Engineer: An arginine on a helix of our target, a DUF234 domain-containing protein from Thermotoga, meets both chains of this antibody Fv.

The target is: MYVCKHCGSAMNKDVEIDIVGIKGNTLYVGECKWSNKKIDVRVLDRLRSKVPYLLKDLQVDNLSVVYYLFSRSGFDGLKETEEVKLVELKDLFR

The starting Fv is: VH: QVQLQQPGTELVNPGASLKMSCKTSGYGFTSYLIHWVKQTPGQGLEWIGAIVPFAGQTSYSQKFKGKATLTTDTSSSTAYMQLSSLTSEDSAVYYCARDHDNYLDYWGQGTSVTVSS VL: QIVLTQSPSSLAVSVGEKVTLSCKSSQSLYDDDENRNEVAWYQQKSGRSPKLLLHWASTRASGVPDRFTGSGSGTDFTLTISSVKAEDLAVYYCQQSYTAHYTFGGGTKLEIK

Predicted structure:
Amino acid sequence: MYVCKHCGSAMNKDVEIDIVGIKGNTLYVGECKWSNKKIDVRVLDRLRSKVPYLLKDLQVDNLSVVYYLFSRSGFDGLKETEEVKLVELKDLFR
Amino acid sequence: QVQLQQPGTELVNPGASLKMSCKTSGYGFTSYLIHWVKQTPGQGLEWIGAIVPFAGQTSYSQKFKGKATLTTDTSSSTAYMQLSSLTSEDSAVYYCARDHDNYLDYWGQGTSVTVSS
Amino acid sequence: QIVLTQSPSSLAVSVGEKVTLSCKSSQSLYDDDENRNEVAWYQQKSGRSPKLLLHWASTRASGVPDRFTGSGSGTDFTLTISSVKAEDLAVYYCQQSYTAHYTFGGGTKLEIK
């Protein structure tokens, strides 16, 4: 998995994605939050909203997408699925 | 042009369930959350919950957990809210609204629900 | 749960007057991740759905006249109408989005003399 920032301006604003990687037919996108706030469904939604701009910039389609959310302070109401992965940042520094 | 269309009125019996629709157009349905808000006539606004359309994940107000169920149908760009075990306390106007980056930028016209005795 | 207290609950003013509406939060609404206050203001005219006026405390929504301004930070927020027009007759609500569990203030009813 590659870690990069992707900045693109499609309409009105630059788009940044904290983590972007491709392996096989799967696009991996991720968002890292270091705040005292728990990550909730809105962070997932905002990350998803950036994917169309990324796909346009990469000029690819028909990729399966997996969403990674990395949180310092945990998660509120989100459920881990095959397409949505939830990682607490403390677990990365062990 | 962004639109959220809701049925205007619903008259229902106590104890029944009601599933109301919020049909969207003019934007990419799976790119924004849909929120539901209750307004009792002459009263303030009360948040019910939200749904992430592409993932089906939901967040509910504690008060409405078990009362409201949020779903979507991506093929028709429609969000739904089902209210169960209706009582007169559920009589209200119910709005759907689109969330863009933590604010509700477009609202449906509201569904006025009356639970008769 | 975050409580928003709006004041006054109602007021009546003449056309051309300046109006200041208060919204106070039980906790800070400043989002360190986004470097902004997670507050929105809505206008609701009788028989209609709410309409977004301002988001992130002070950013005007598209098409909102510049006589509507928002200010404040942390726990104290204001909506100012610099010169009230007859069409501004409405109830005004503040709303926090600091958490995913949105809450609204009780509203301020603005009447025109």

Analyst: That is target R42, numbering sequentially along each chain rather than by an antibody scheme. It lies against heavy-chain L33 and N102 and light-chain Y102, and hydrogen-bonds to the CDR-L3 backbone. All structures and binding outcomes here are computed, not measured.

Engineer: What impact does heavy-chain A55N have on binding strength?

Analyst: Predicted binding strength decreases. In CDR-H2, alanine grazes target L44, while asparagine finds no lasting partner. Neighbouring heavy-chain F54 loses target L44 and Y67, suggesting that the larger, polar side chain disturbs the loop's packing. The starting design remains the baseline, our best so far.

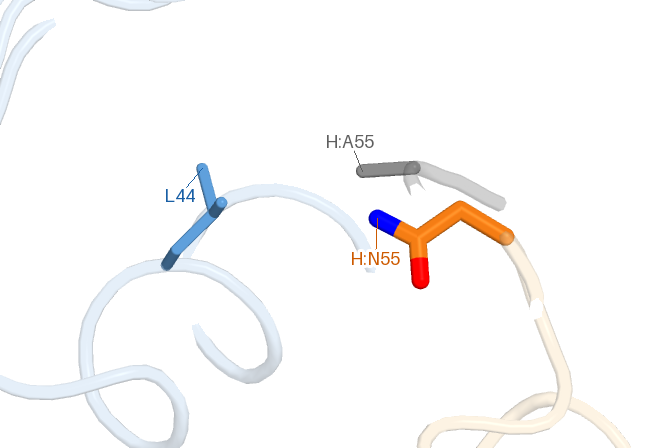
Heavy-chain A55N beside target L44, with the old side chain gray, the new one orange and the target blue. Only one of the repeated predictions is pictured each time, with dashes for its possible hydrogen bonds; the discussion ignores those that don't recur across predictions.

Engineer: If I drop heavy-chain Q57S, do I miss a better binder?

Analyst: No, predicted binding declines. This CDR-H2 glutamine rests against target K79 and hydrogen-bonds to its backbone. Serine may be too short to do so, but the variant cannot be placed reliably.

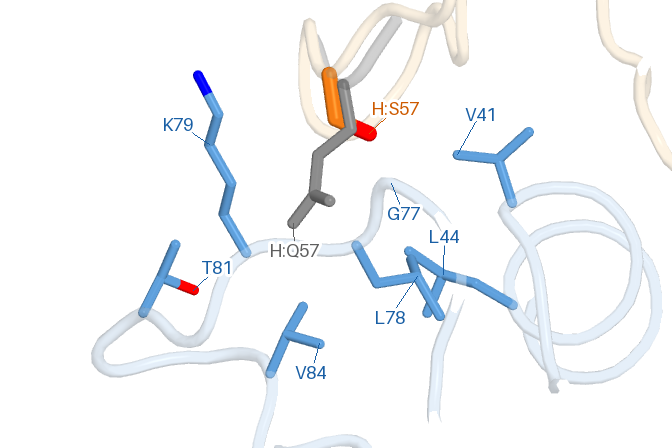
Heavy-chain Q57S laid onto the earlier design's pose, with target V41, L44 and K79.

Engineer: Does heavy-chain S59T gain or lose affinity?

Analyst: It gains predicted affinity and becomes the baseline. Both side chains only brush target V41 from CDR-H2, so local contacts don't explain it. Elsewhere, heavy-chain H100 gains a hydrogen bond to target D45 and packing against target R46, so the benefit may be indirect.

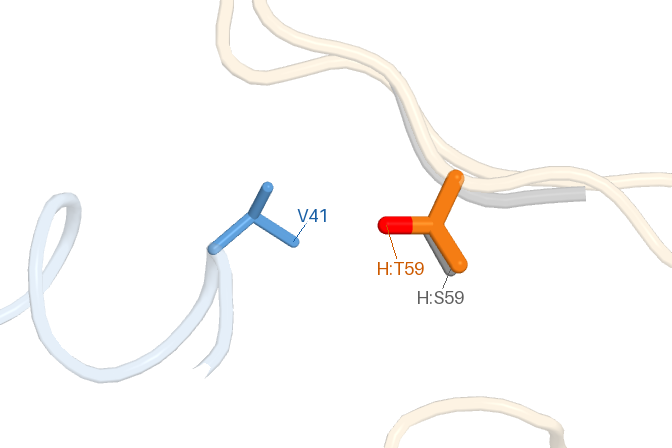
Heavy-chain S59T with target V41.

Engineer: On that baseline, does heavy-chain A55N reduce affinity?

Analyst: Yes, modelled affinity falls. Asparagine again gives up alanine's slight contact with target L44, and heavy-chain F54 loses that residue too. Heavy-chain Q57 picks up target V41 and G77, apparently without compensating.

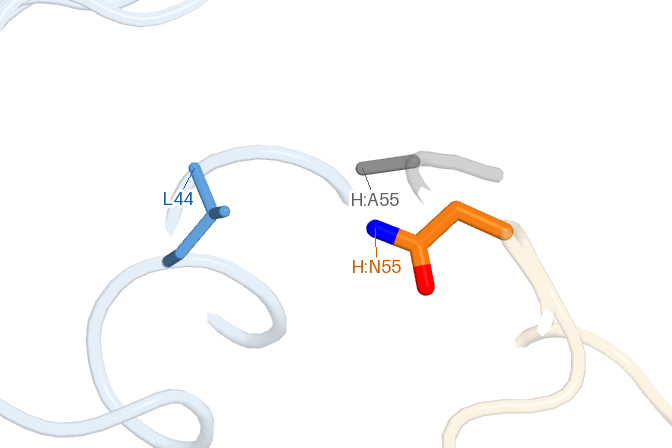
Heavy-chain A55N with target L44.

Engineer: Does heavy-chain F54M improve or worsen binding?

Analyst: It worsens predicted binding. The CDR-H2 phenylalanine lies against target L44, R48 and Y67, while methionine holds none of them steadily. A flexible hydrophobic chain seems a poor substitute for a broad, flat ring here.

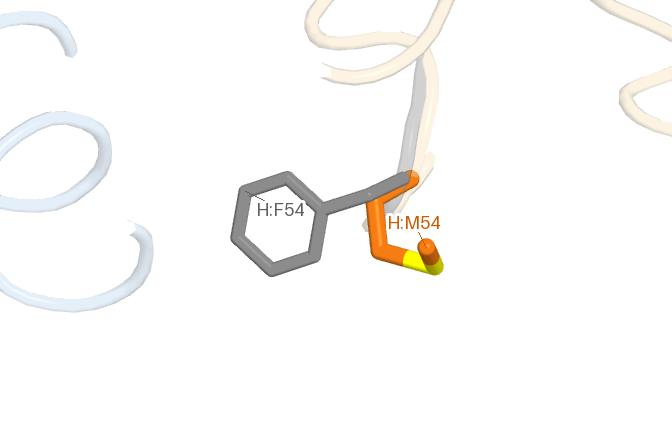
Heavy-chain F54M, with the old binder laid onto the new pose and no target residue close enough to draw.

Engineer: How does heavy-chain Q57S affect binding strength with S59T in place?

Analyst: Computed binding strength decreases sharply. The replacement removes the amide that reaches the backbone of target K79. Losing that anchor is a plausible cause, though there is no dependable pose to confirm it.

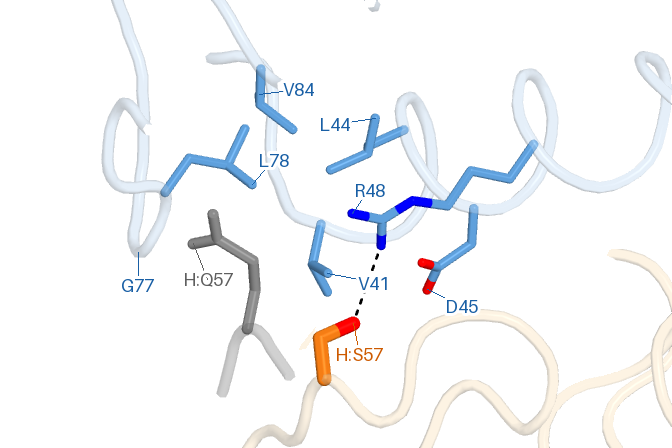
Heavy-chain Q57S with target V41, L44, G77 and L78.

Engineer: Would skipping light-chain H101L mean missing a better binder?

Analyst: No, it is predicted to bind far worse. This CDR-L3 histidine only skims target D76, and the leucine variant has no trustworthy placement. So faint a contact doesn't explain so large a loss.

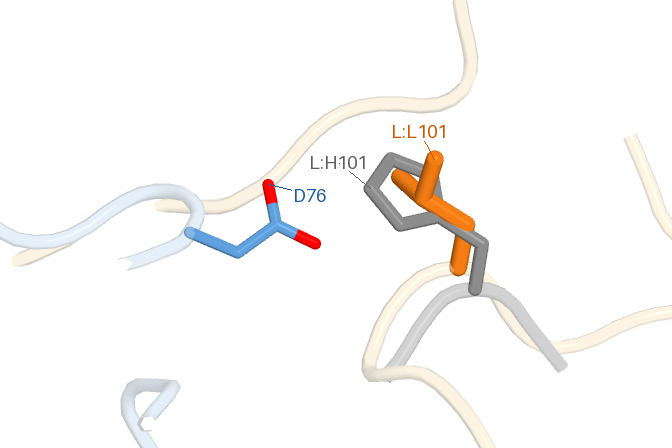
Light-chain H101L with target D76.

Engineer: Tell me whether heavy-chain N102V gains or loses affinity.

Analyst: It loses a great deal of predicted affinity. The CDR-H3 asparagine lies against target R42 and hydrogen-bonds to it. Valine's side chain cannot make that bond, and its branched shape may fit poorly, but the variant's pose is uncertain.

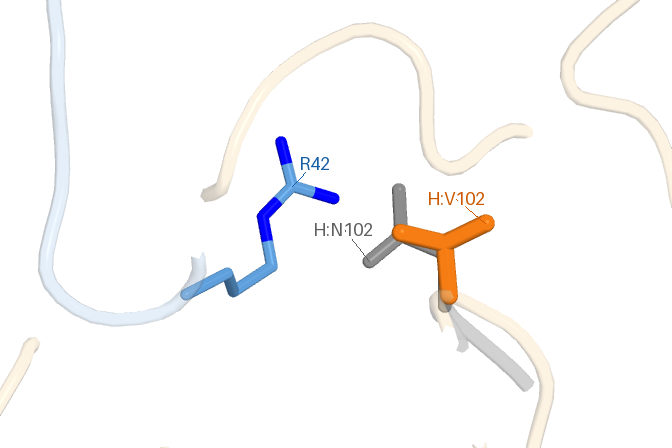
Heavy-chain N102V with target R42.

Engineer: Does light-chain T99S reduce affinity?

Analyst: No, expected affinity stays about the same. Either residue in this CDR-L3 position makes only glancing contact with target R42, so threonine's methyl group seems to matter little. The baseline keeps threonine.

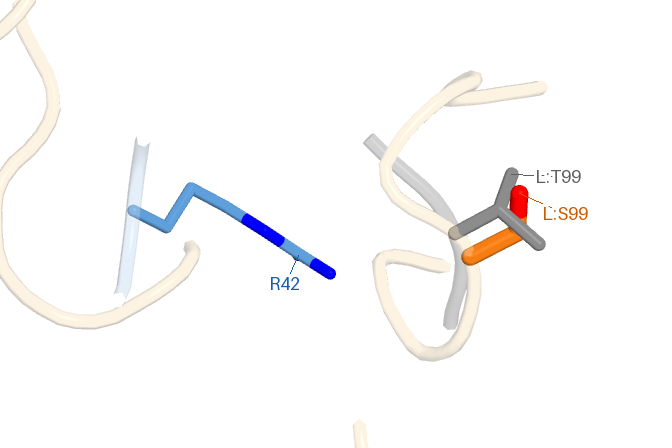
Light-chain T99S with target R42.

Engineer: Is binding better or worse with heavy-chain F54H?

Analyst: Worse, by prediction. Phenylalanine's packing against target L44, R48 and Y67 gives way to marginal contact with target D45 and R48. Histidine is aromatic but smaller and more polar. Taken with methionine, this suggests the patch prefers a large, nonpolar ring.

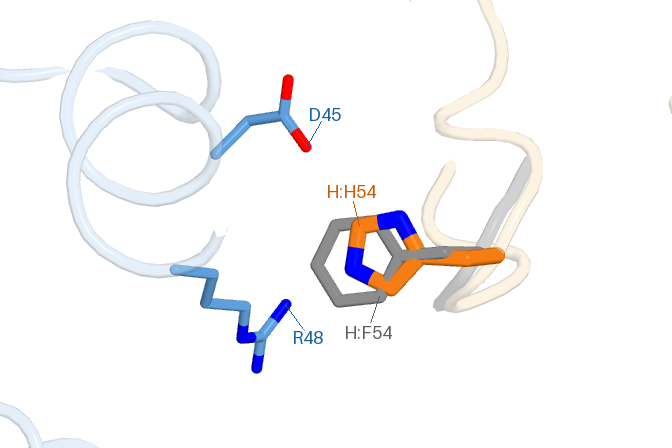
Heavy-chain F54H with target D45 and R48, the old binder laid onto the new pose.

Engineer: Identify the impact of heavy-chain N102Y on binding strength.

Analyst: Predicted binding strength increases, and the replacement joins heavy-chain S59T in the baseline. Tyrosine gives up the hydrogen bond to target R42 but keeps the packing, so that bond appears dispensable. Aromatic rings pair well with arginine's flat, charged end, which may explain the gain. Heavy-chain H100 also adds a hydrogen bond to target S49.

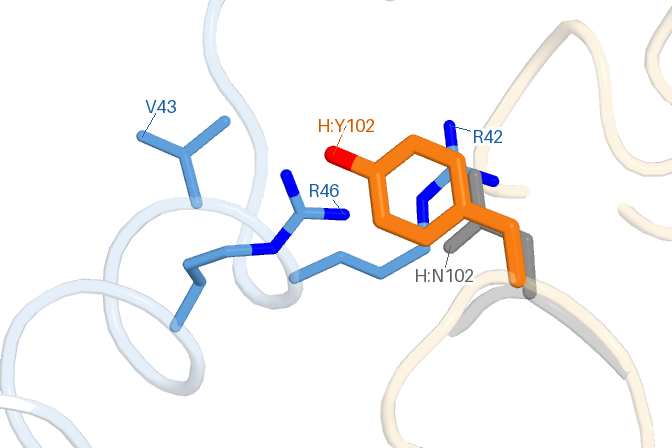
Heavy-chain N102Y with target R42, V43 and R46.

Engineer: Would I miss a better binder by leaving out heavy-chain Q57S on this baseline?

Analyst: No, modelled binding declines. Serine loses the hold on target K79 and just grazes target V41. The binder shifts, with light-chain D32 gaining target S35 and N36 while heavy-chain T30, L33 and V52 lose contacts. Glutamine's reach seems useful in every background tried.

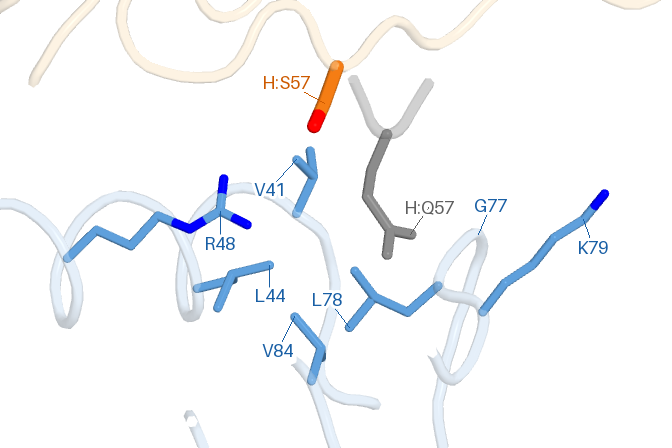
Heavy-chain Q57S with target V41, L44, R48 and K79.

Engineer: Does the light-chain R36H variant gain or lose affinity?

Analyst: It loses predicted affinity by a wide margin. This CDR-L1 arginine sits near target R46, a like charge, whereas histidine keeps no stable contact. Charge repulsion alone would suggest the opposite outcome. Heavy-chain T30, L33 and F54 also lose contacts, so the arginine may support the wider arrangement.

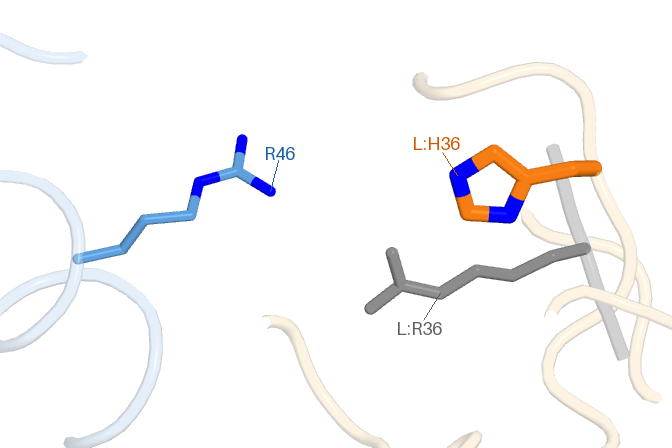
Light-chain R36H with target R46.

Engineer: Does heavy-chain Y32V lower affinity?

Analyst: Yes, computed affinity drops. Tyrosine and valine both sit at the fringe of target D45 from CDR-H1. Heavy-chain H100 loses its hydrogen bond to target S49, so the ring may help position CDR-H3.

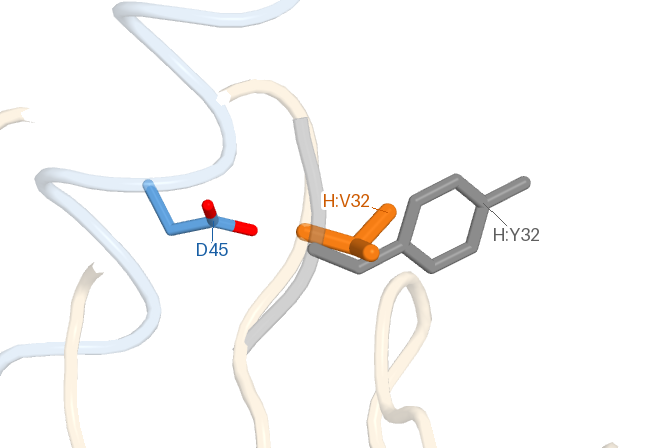
Heavy-chain Y32V with target D45.

Engineer: Can you tell me whether light-chain D33G improves or worsens binding?

Analyst: It is predicted to worsen it. The CDR-L1 aspartate hydrogen-bonds to target S35, while glycine merely brushes target K33 and S35 and may loosen the loop. Light-chain D32 makes new hydrogen bonds to target N36, apparently too little to compensate.

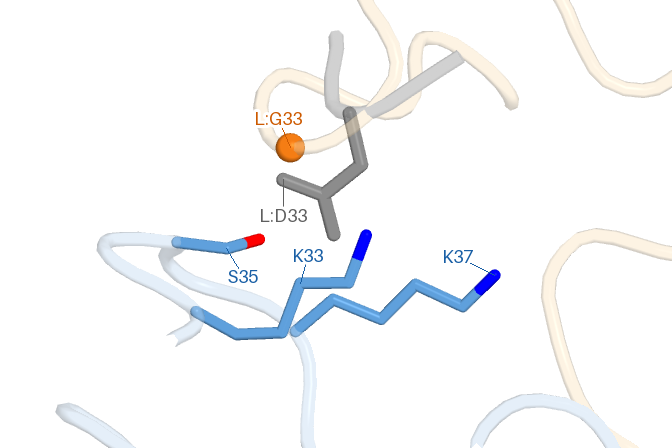
Light-chain D33G with target K33, S35 and K37.

Engineer: What does heavy-chain Y102L do to binding strength?

Analyst: Predicted binding strength falls steeply. The ring lying against target R42 is gone, and no reliable pose emerges. Since valine also fares badly, this position seems to prefer a flat group, amide or aromatic, over a branched aliphatic one.

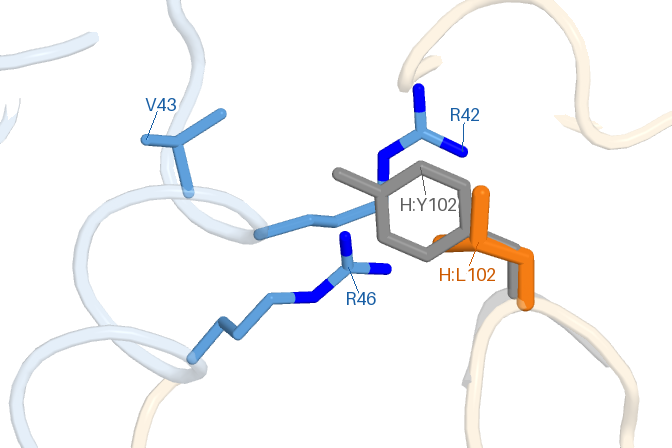
Heavy-chain Y102L with target R42, V43 and R46.

Engineer: If light-chain A100Y leaves the panel, do I lose a better binder?

Analyst: No, binding is expected to decline. In CDR-L3, alanine sits against target D40, and tyrosine extends that contact to target V41 and R42. However, light-chain T99 loses its backbone hydrogen bond to target R42, and light-chain E34 its salt bridge to target K33. The bulk may crowd the loop.

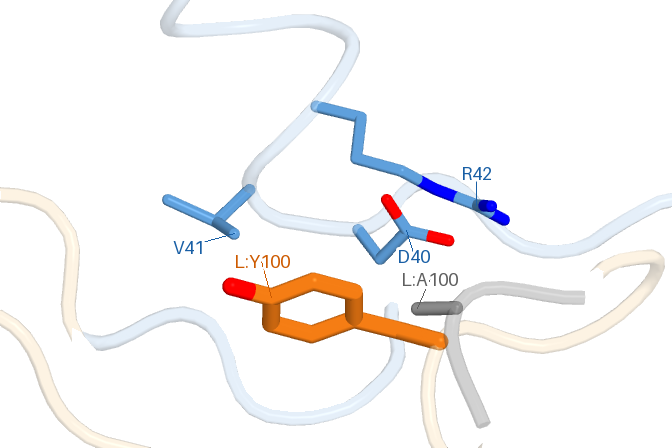
Light-chain A100Y with target D40, V41 and R42.

Engineer: Tell me whether heavy-chain V52L gains or loses affinity.

Analyst: It gains predicted affinity and is carried forward. From CDR-H2, valine reaches only target V41, while leucine also covers target L44 and D45. The longer side chain probably fills the space along the helix better, outweighing the loss of light-chain E34's salt bridge to target K33.

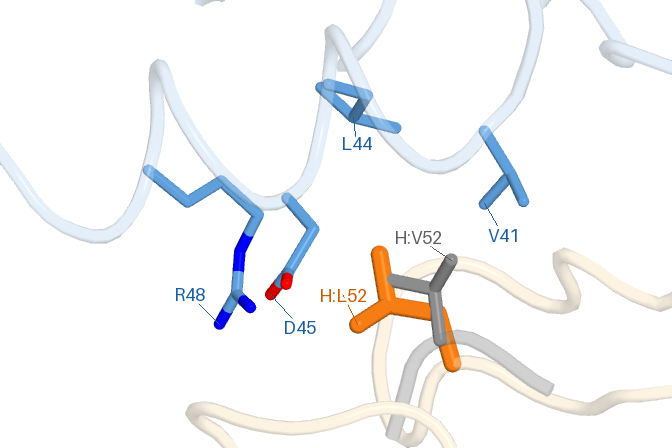
Heavy-chain V52L with target V41, L44, D45 and R48.

Engineer: Which design is best overall?

Analyst: Heavy-chain V52L+S59T+N102Y, with the light chain unchanged. It is predicted to bind far better than the start, with moderate confidence in the modelled interface.

Its sequence is: VH: QVQLQQPGTELVNPGASLKMSCKTSGYGFTSYLIHWVKQTPGQGLEWIGAILPFAGQTTYSQKFKGKATLTTDTSSSTAYMQLSSLTSEDSAVYYCARDHDYYLDYWGQGTSVTVSS VL: QIVLTQSPSSLAVSVGEKVTLSCKSSQSLYDDDENRNEVAWYQQKSGRSPKLLLHWASTRASGVPDRFTGSGSGTDFTLTISSVKAEDLAVYYCQQSYTAHYTFGGGTKLEIK

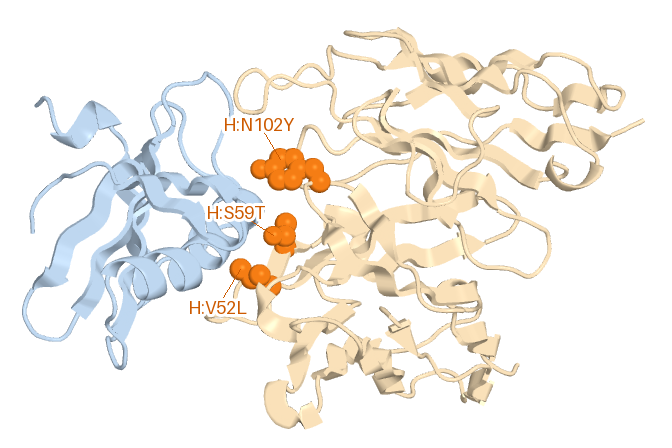
The whole final complex, with the target pale blue, the binder pale orange and the side chains of heavy-chain V52L+S59T+N102Y as orange spheres.

Engineer: What does this target want from a binder?

Analyst: The predictions favor surrounding target R42 with tyrosines at heavy-chain 102 and light-chain 102, plus backbone hydrogen bonds from light-chain 97 to 99. In heavy-chain CDR-H2, they favor leucine at 52 against target V41 and L44, phenylalanine at 54 against target R48 and Y67, glutamine at 57 reaching the backbone of target K79, and threonine at 59. Acidic CDR-L1 residues supply polar contacts in the final model: light-chain D31 with target K37, light-chain D33 with target S35, and light-chain E34 with target R46.

They disfavor valine or leucine at heavy-chain 102, shortening heavy-chain Q57 or light-chain D33, and the larger replacements tried for heavy-chain A55 and light-chain A100. They also favor keeping heavy-chain Y32 and light-chain R36 and H101, even though their direct contacts look weak or unfavorable.